Student: The target here is the 50S ribosomal protein L22 from a Thermodesulfobacteriota bacterium, a protein of the large ribosomal subunit; the sequence may be only one domain of it.
Target sequence: MAKKNDKPYLLMKAVGALEKHRNLNEKEAFRIATVALQAVGLLRPRTQKLTRWGKILQRRMKISRAKRKRK
The binder is a nanobody, numbered sequentially along its chain.
Starting binder sequence: QVQLAETGGGLVQPGGARTLSCAASESISGFYLMGWYRQAPGKPRELVAEITGEDRIKYGDSLKGRFTISRDNAANTVNLQMNNLAPEDTALYYCNAELYRGGGFYSYWGQGTQVTVSS

Folding the sequences together gives this model.
């Protein structure tokens, strides 16, 4: 069984955003967020592995987060 | 931004059939969820059918296999085939779509198309 803390940062952020958008339990939020990220090419089909574009976007998100924390 | 346009509504006799179509201003392949809802006067909006980007389908409880949702990627539409229509199916039918963009989730609605089933 895959550990929950093995999920990509991008997916974890999307889950949080989805929970603000809809009132979902954690299991449903992960399922729907996974499908949503797959639909826009950020996760590989039928997996929670980042695509090349997903890795690029995740890195940009982490850089932006670090900049906000320093300010 | 995303615009959804419903077509196919109108007057139909009991027992009749009708296909509703929802056209989107952007490729439907990017929407993780599209669906149809309906609302009769004085009643709450209810789910009719929804389809995910991986073609998982859910129907509203009261529809009993009379309705079929499908995706047509070539036409860039999501369609609702309605069969054996009855007066209780009279309602304003809305298209809905959801997508992930810019770090957030968004929901879009059409203006609706009226289906009227008269005896």
């Amino acid at each position: 069984m895959a550990k929950k803390n093995d999920k990509p940062y991008l997916l974890m952020k999307a889950v949080g955003a989805l929970e603000k958008h809809r009132n979902l339990n954690e299991k449903e939020a992960f399922r729907i967020a996974t499908v949503a990220l797959q639909a826009v090419g950020l996760l590989r089909p039928r997996t929670q592995k980042l695509t090349r574009w997903g890795k690029i976007l995740q890195r940009r998100m982490k850089i932006s987060r670090a900049k906000r924390k320093r300010k | 931004q995303v615009q959804l346009a419903e077509t196919g509504g109108g007057l139909v006799q009991p027992g009749g059939a009708r296909t509703l179509s929802c056209a989107a201003s952007e490729s439907i392949s990017g929407f993780y969820l599209m669906g149809w809802y309906r609302q009769a006067p004085g009643k709450p909006r209810e789910l009719v059918a929804e389809i995910t980007g991986e073609d998982r389908i859910k129907y509203g409880d009261s529809l009993k296999g009379r309705f079929t949702i499908s995706r047509d990627n070539a036409a860039n539409t999501v369609n609702l085939q309605m069969n054996n229509l009855a007066p209780e199916d009279t309602a304003l039918y809305y298209c809905n779509a959801e997508l992930y963009r810019g770090g957030g989730f968004y929901s879009y609605w059409g203006q609706g198309t009226q289906v009227t089933v008269s005896s």
What does the site on the target look like?

Tutor: It is mostly helical and largely nonpolar. Target residues A14, A17, L18, V35, A36 and L37 offer small and medium greasy surfaces, with V40 and loop residue L42 nearby. Basic residues R22 and R31 add positive charge, and H21 adds a polar ring. In the starting model, binder residue Y32 in CDR1 covers target I32, V35 and A36. From CDR3, Y100 sits against target A14, L37 and L42, F105 fills a pocket around A14, A17 and L18, and E98 pairs with R22. The structures and the verdicts alike are computed from a model's view of the interface, and nothing has been measured.

Student: Start with Y100 in CDR3. What does Y100F do?

Tutor: Y100F is predicted to be highly damaging, so the starting design stays the best design so far. Y100 rests on target A14, L37 and L42, and F100 is no longer placed there with any confidence. The change removes only a hydroxyl, yet the listed contacts are all nonpolar, so they don't explain why the loss is so large.

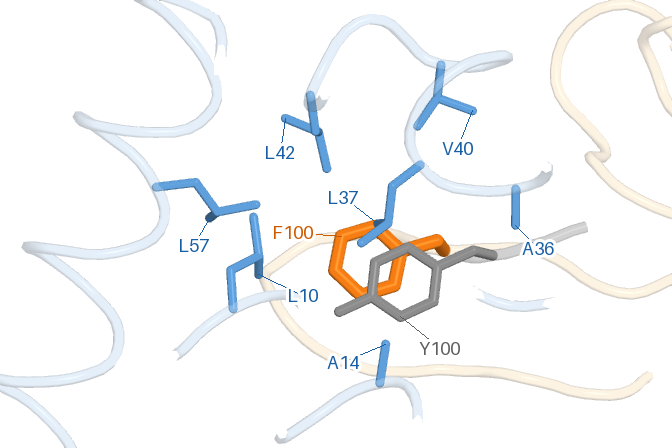
Close-up of Y100F, old side chain gray and new one orange, with target residues including A14, L37 and L42 in blue. These views use one predicted model apiece and draw its polar contacts as dashes; the description keeps to bonds found in a majority of the models.

Student: And a larger aromatic at the same place, Y100W?

Tutor: Y100W is also predicted to be highly damaging, and it is not kept. The contacts with target A14, L37 and L42 again lose their reliable placement. Tryptophan is bulkier and phenylalanine lacks the hydroxyl, so an aromatic ring alone does not seem to be enough; the position appears to want tyrosine itself.

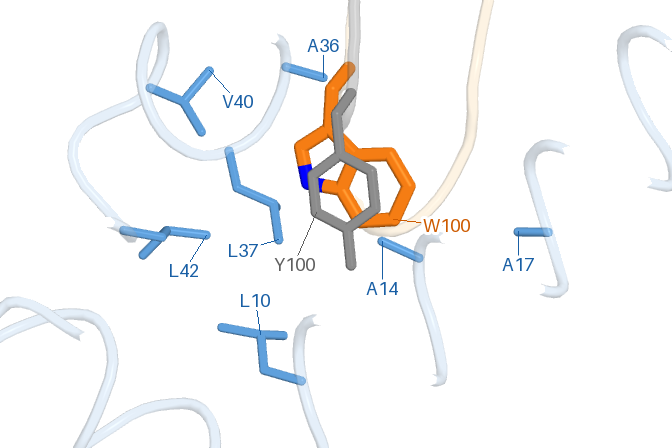
Close-up of Y100W beside target residues including A14, L37 and L42.

Student: Next is CDR1. What about F31W?

Tutor: F31W is predicted to be damaging, though less severely, and the best design so far is unchanged. F31 has no steady contact with the target, and W31 isn't confidently positioned either. The contacts therefore give no direct reason. The extra bulk may disturb the loop, but that is only a guess.

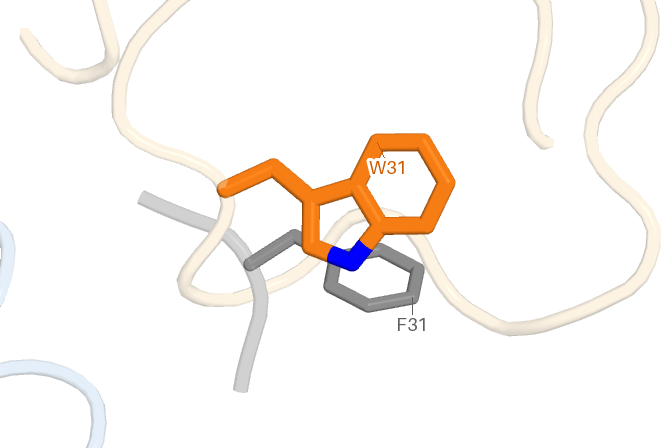
Close-up of F31W in CDR1, with no target residue near enough to be drawn.

Student: In CDR2, what happens with G53L?

Tutor: G53L is predicted to be advantageous, and it becomes the best design so far. G53 has no side chain to offer and touches nothing steadily, whereas L53 lies against target V35. A nonpolar side chain meeting a nonpolar residue is the likely reason. The neighbours shift a little: binder Y32 trades target V35 for L18, and F105 loses its contact with A36.

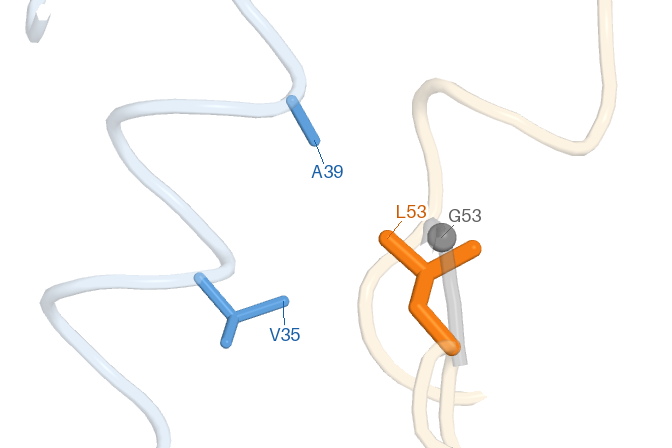
Close-up of G53L near target V35 and A39.

Student: With L53 in place, consider S107H, late in CDR3.

Tutor: S107H is predicted to be highly damaging and is dropped. S107 makes only slight contact with target H21, and H107 has no dependable position. Histidine is much larger than serine, so crowding is a plausible cause, but the contacts do not prove it.

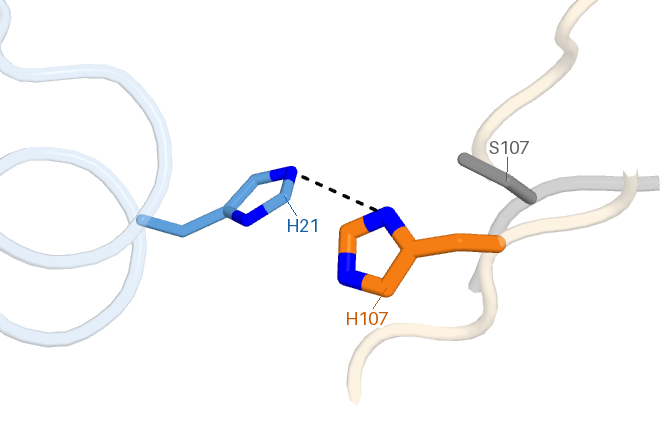
Close-up of S107H beside target H21.

Student: Now two mutations at once, R56W/E98L, in CDR2 and CDR3?

Tutor: R56W/E98L is predicted to be highly damaging, and neither mutation is carried forward. R56 lies along target R31 despite their like charges, while E98 forms a salt bridge with target R22 and a hydrogen bond with H21. Neither replacement is confidently placed. Leucine cannot form that salt bridge, which may contribute, but this variant cannot divide the blame between the two mutations.

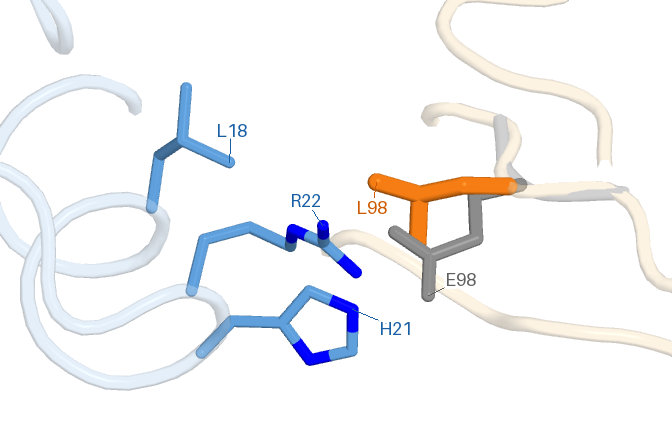
Close-up of E98L, laid onto the earlier design's pose, with target L18, H21 and R22.

Student: What of G102D, in the glycine-rich stretch of CDR3?

Tutor: G102D is predicted to be tolerated, with little change either way, so the best design so far stays as it is. Neither G102 nor D102 holds a steady target contact. Elsewhere there is an exchange: L53 gains target A39 and F105 gains A33 and A36, while Y32 loses L18, E54 loses R31 and E98 loses its hydrogen bond with H21. Those gains and losses may roughly cancel.

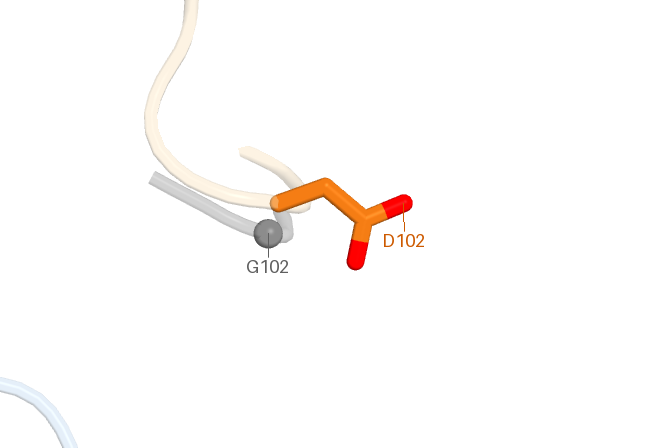
Close-up of G102D in CDR3, with no target residue near enough to be drawn.

Student: Then Y32H/T52Y, pairing CDR1 with CDR2?

Tutor: Y32H/T52Y is predicted to be advantageous, and both mutations join L53 in the best design so far. Y32 spreads over target L18, I32 and A36, while H32 keeps only A36. T52 has no steady contact, but Y52 covers target I32, so the larger aromatic ring may make up for the smaller one. Y100 also gains target L10, and R56 loses R31. Since the two mutations arrive together, neither can be credited alone.

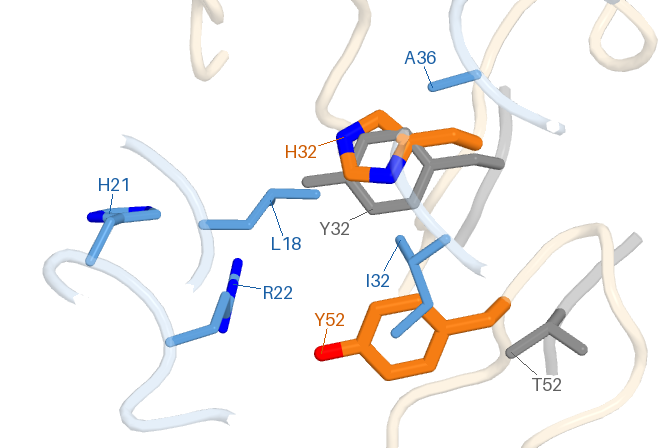
Close-up of Y32H/T52Y around target L18, H21, R22, I32 and A36.

Student: Back to E98, this time by itself: E98S?

Tutor: E98S is predicted to be highly damaging, and E98 stays. It holds a salt bridge with target R22 and a hydrogen bond with H21, and S98 is not reliably seated. Serine is uncharged, so losing the charge pairing with R22 is the likely reason. Here the mutation stands alone, which makes the case for glutamate clearer than R56W/E98L could.

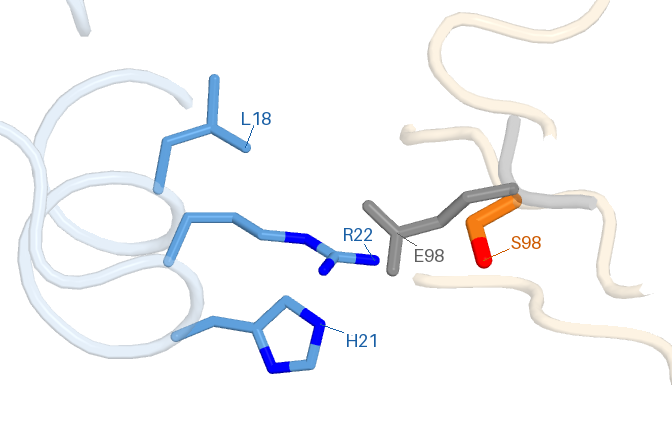
Close-up of E98S, laid onto the earlier design's pose, with target L18, H21 and R22.

Student: What about L33N/L53P, in CDR1 and CDR2?

Tutor: L33N/L53P is predicted to be highly damaging, so both leucines remain. L33 lies against target R22 and L53 against V35, and neither new residue has a trustworthy placement. Asparagine is polar where leucine is greasy, and proline is a smaller, more rigid residue. Either could matter, and the pair doesn't show which does.

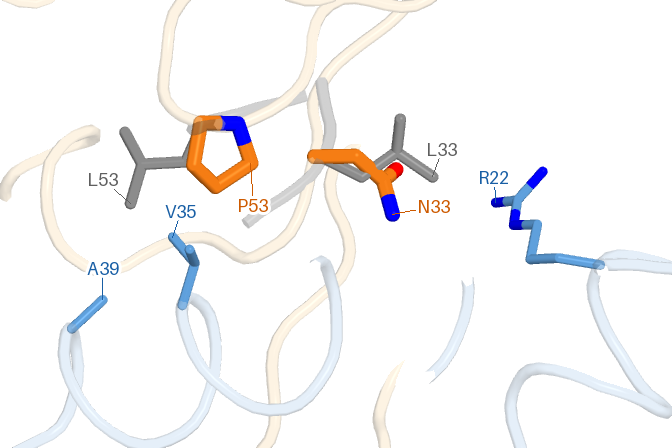
Close-up of L33N/L53P, laid onto the earlier design's pose, with target R22, V35 and A39.

Student: And N96F/G103R, both in CDR3?

Tutor: N96F/G103R is predicted to be highly damaging and is set aside. N96 has no steady contact, and F96 only grazes target R22. G103 lightly touches target L57 and M61; R103 rests more firmly on L57 but sits close to R60, which carries the same charge. Meanwhile Y100 loses target L10 and L42, and F105 loses A14. Charge repulsion is one possible cause, though the two mutations cannot be separated.

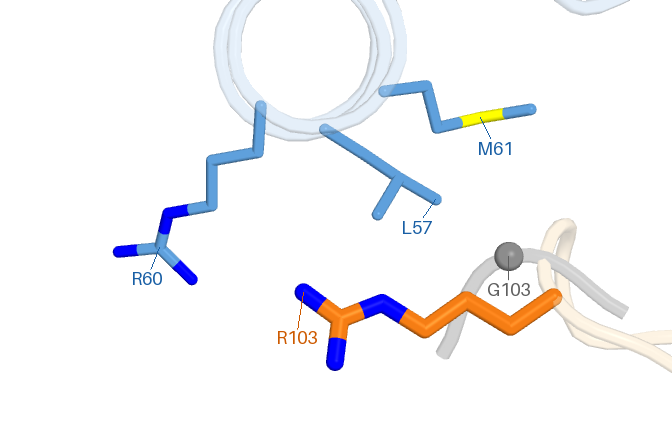
Close-up of G103R beside target L57, R60 and M61.

Student: Next, H32N/L33D in CDR1?

Tutor: H32N/L33D is predicted to be highly damaging, and H32 and L33 are kept. H32 lies on target A36 and L33 on R22; neither N32 nor D33 takes up a confident position. An acid near R22 might look attractive on charge alone, yet it does not rescue this variant. Giving up leucine's nonpolar bulk may cost more, but H32N could share the blame.

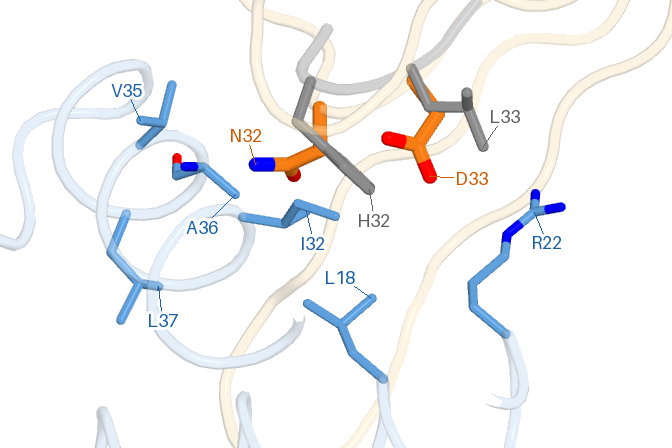
Close-up of H32N/L33D, laid onto the earlier design's pose, with target residues including R22 and A36.

Student: Then L53F/Y100E, across CDR2 and CDR3?

Tutor: L53F/Y100E is predicted to be highly damaging, and neither mutation is retained. L53 sits on target V35, and Y100 touches L10, A14, L37 and L42. Both replacements lose a confident placement. Putting a charged glutamate among those nonpolar target residues is a likely problem, and Y100 has already proved sensitive on its own. The effect of L53F remains unknown.

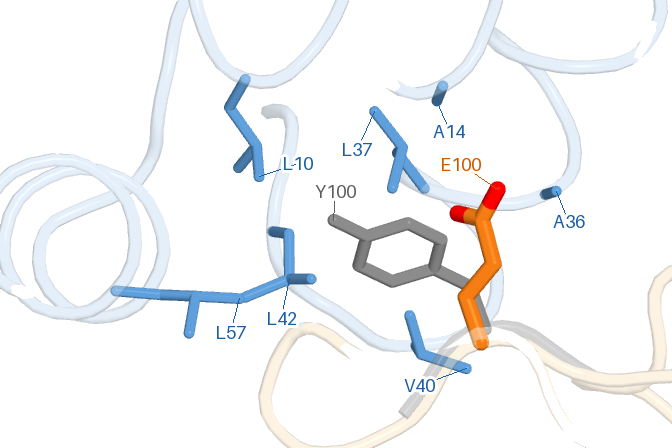
Close-up of Y100E, laid onto the earlier design's pose, with target residues including L10, A14, L37 and L42.

Student: A subtler one in CDR3: L99M?

Tutor: L99M is predicted to be tolerated, with no real change, so L99 stays. Both L99 and M99 make only faint contact with target V40. The two side chains are nonpolar and similar in size, which fits the flat result.

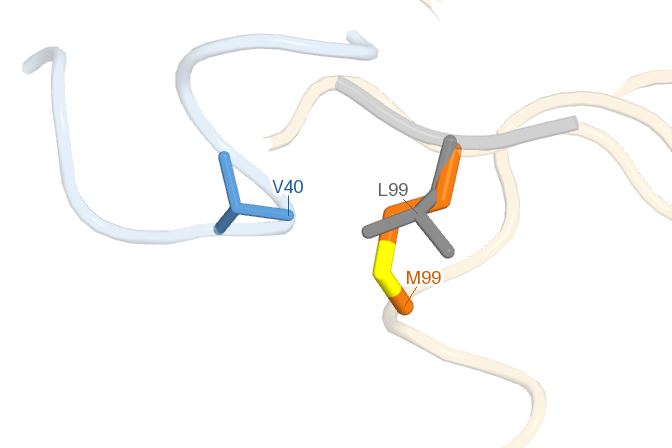
Close-up of L99M near target V40.

Student: And F105E, further along CDR3?

Tutor: F105E is predicted to be highly damaging, and F105 remains. It fits against target A14, A17 and L18, and E105 is not confidently placed there. A charged side chain suits such a greasy pocket poorly, which is the simplest inference.

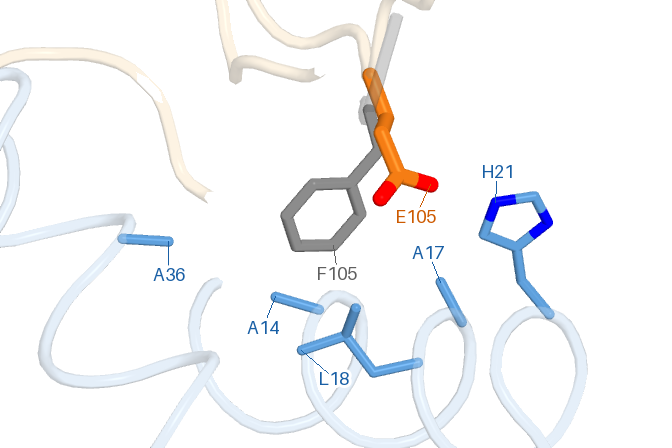
Close-up of F105E, laid onto the earlier design's pose, with target residues including A14, A17 and L18.

Student: What about G30R/L99I, joining CDR1 and CDR3?

Tutor: G30R/L99I is predicted to be advantageous, and both mutations enter the best design so far. G30 and L99 each brush target V40, while R30 and I99 both rest firmly on it. R30 probably contributes through the nonpolar part of its long side chain. The shares of the two mutations cannot be told apart.

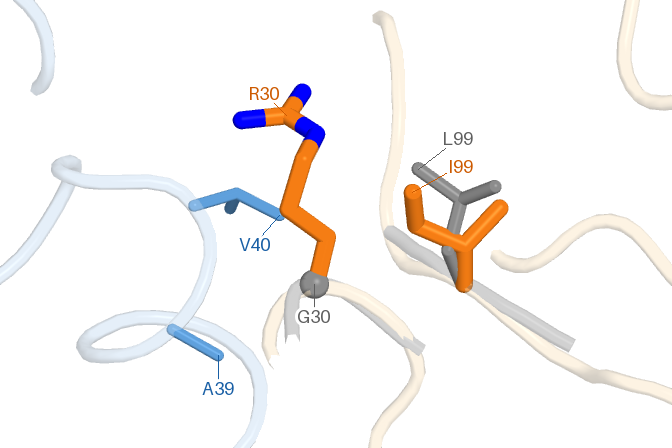
Close-up of G30R/L99I around target A39 and V40.

Student: Last, Y52T/E54D, both in CDR2?

Tutor: Y52T/E54D is predicted to be tolerated, roughly level, so Y52 and E54 are kept. Y52 lies on target I32, and T52 only skims R31. E54 leans on target R31 and V35, while D54 keeps V35 and forms a salt bridge with R31. Y100 also loses A14. The new charge pairing may offset the lost packing, though the pair leaves that unproven.

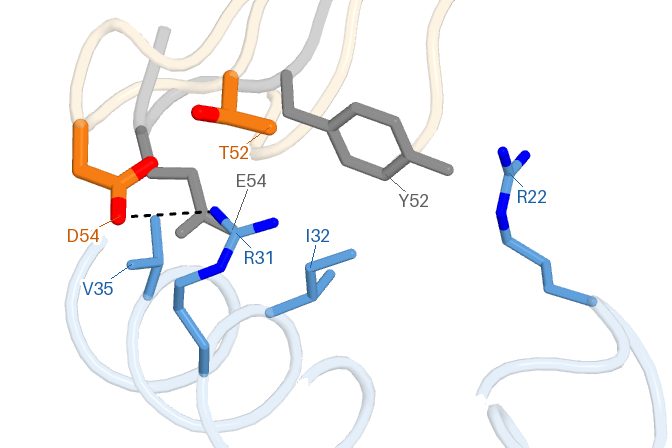
Close-up of Y52T/E54D near target R22, R31, I32 and V35.

Student: So which design ends up on top?

Tutor: It is the one carrying G30R, Y32H, T52Y, G53L and L99I, predicted to be far better than the start.
Final binder sequence: QVQLAETGGGLVQPGGARTLSCAASESISRFHLMGWYRQAPGKPRELVAEIYLEDRIKYGDSLKGRFTISRDNAANTVNLQMNNLAPEDTALYYCNAEIYRGGGFYSYWGQGTQVTVSS

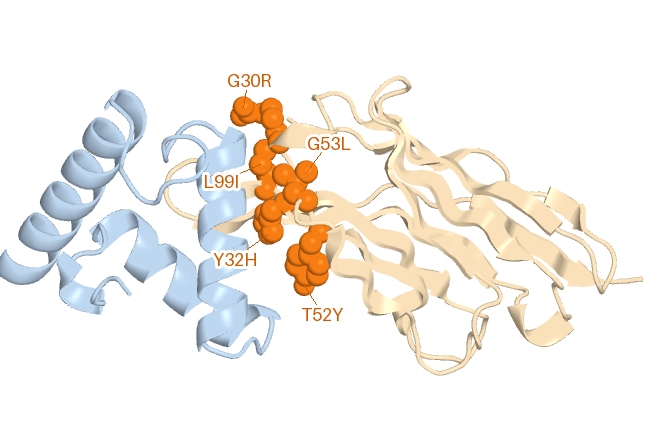
The whole final complex, target pale blue and binder pale orange, with the side chains that differ from the start as orange spheres.

Student: What does this target want from a binder, then?

Tutor: The predictions favor a nonpolar core with well-placed charges around it. In CDR3, Y100 serves target L10, A14, L37, V40 and L42, and tyrosine looks specifically required: F and W each fail alone, and E fails alongside L53F. F105 should stay large and nonpolar for A14, A17 and L18, since glutamate fails there. E98 should stay acidic near R22, because serine fails alone.

In CDR2, leucine at 53 beats glycine by reaching target V35; proline and phenylalanine appear only in failed pairs, so they are not settled. Y52 covers I32 in the final design but is not clearly essential, as Y52T/E54D is tolerated. An acid at 54 suits R31, and in the final model E50 pairs with R22 and R56 with E28.

In CDR1, L33 is best left nonpolar, although N and D were tried only in pairs. H32 and R30 belong to favorable pairs, so their own worth is uncertain. At 99, a nonpolar residue suits V40: methionine matches leucine, and isoleucine comes with the gain shared with R30.

As for what to avoid, the predictions disfavor charge in the greasy pockets, tryptophan at 31 and histidine at 107. They also caution against N96F/G103R, which brings an arginine close to target R60.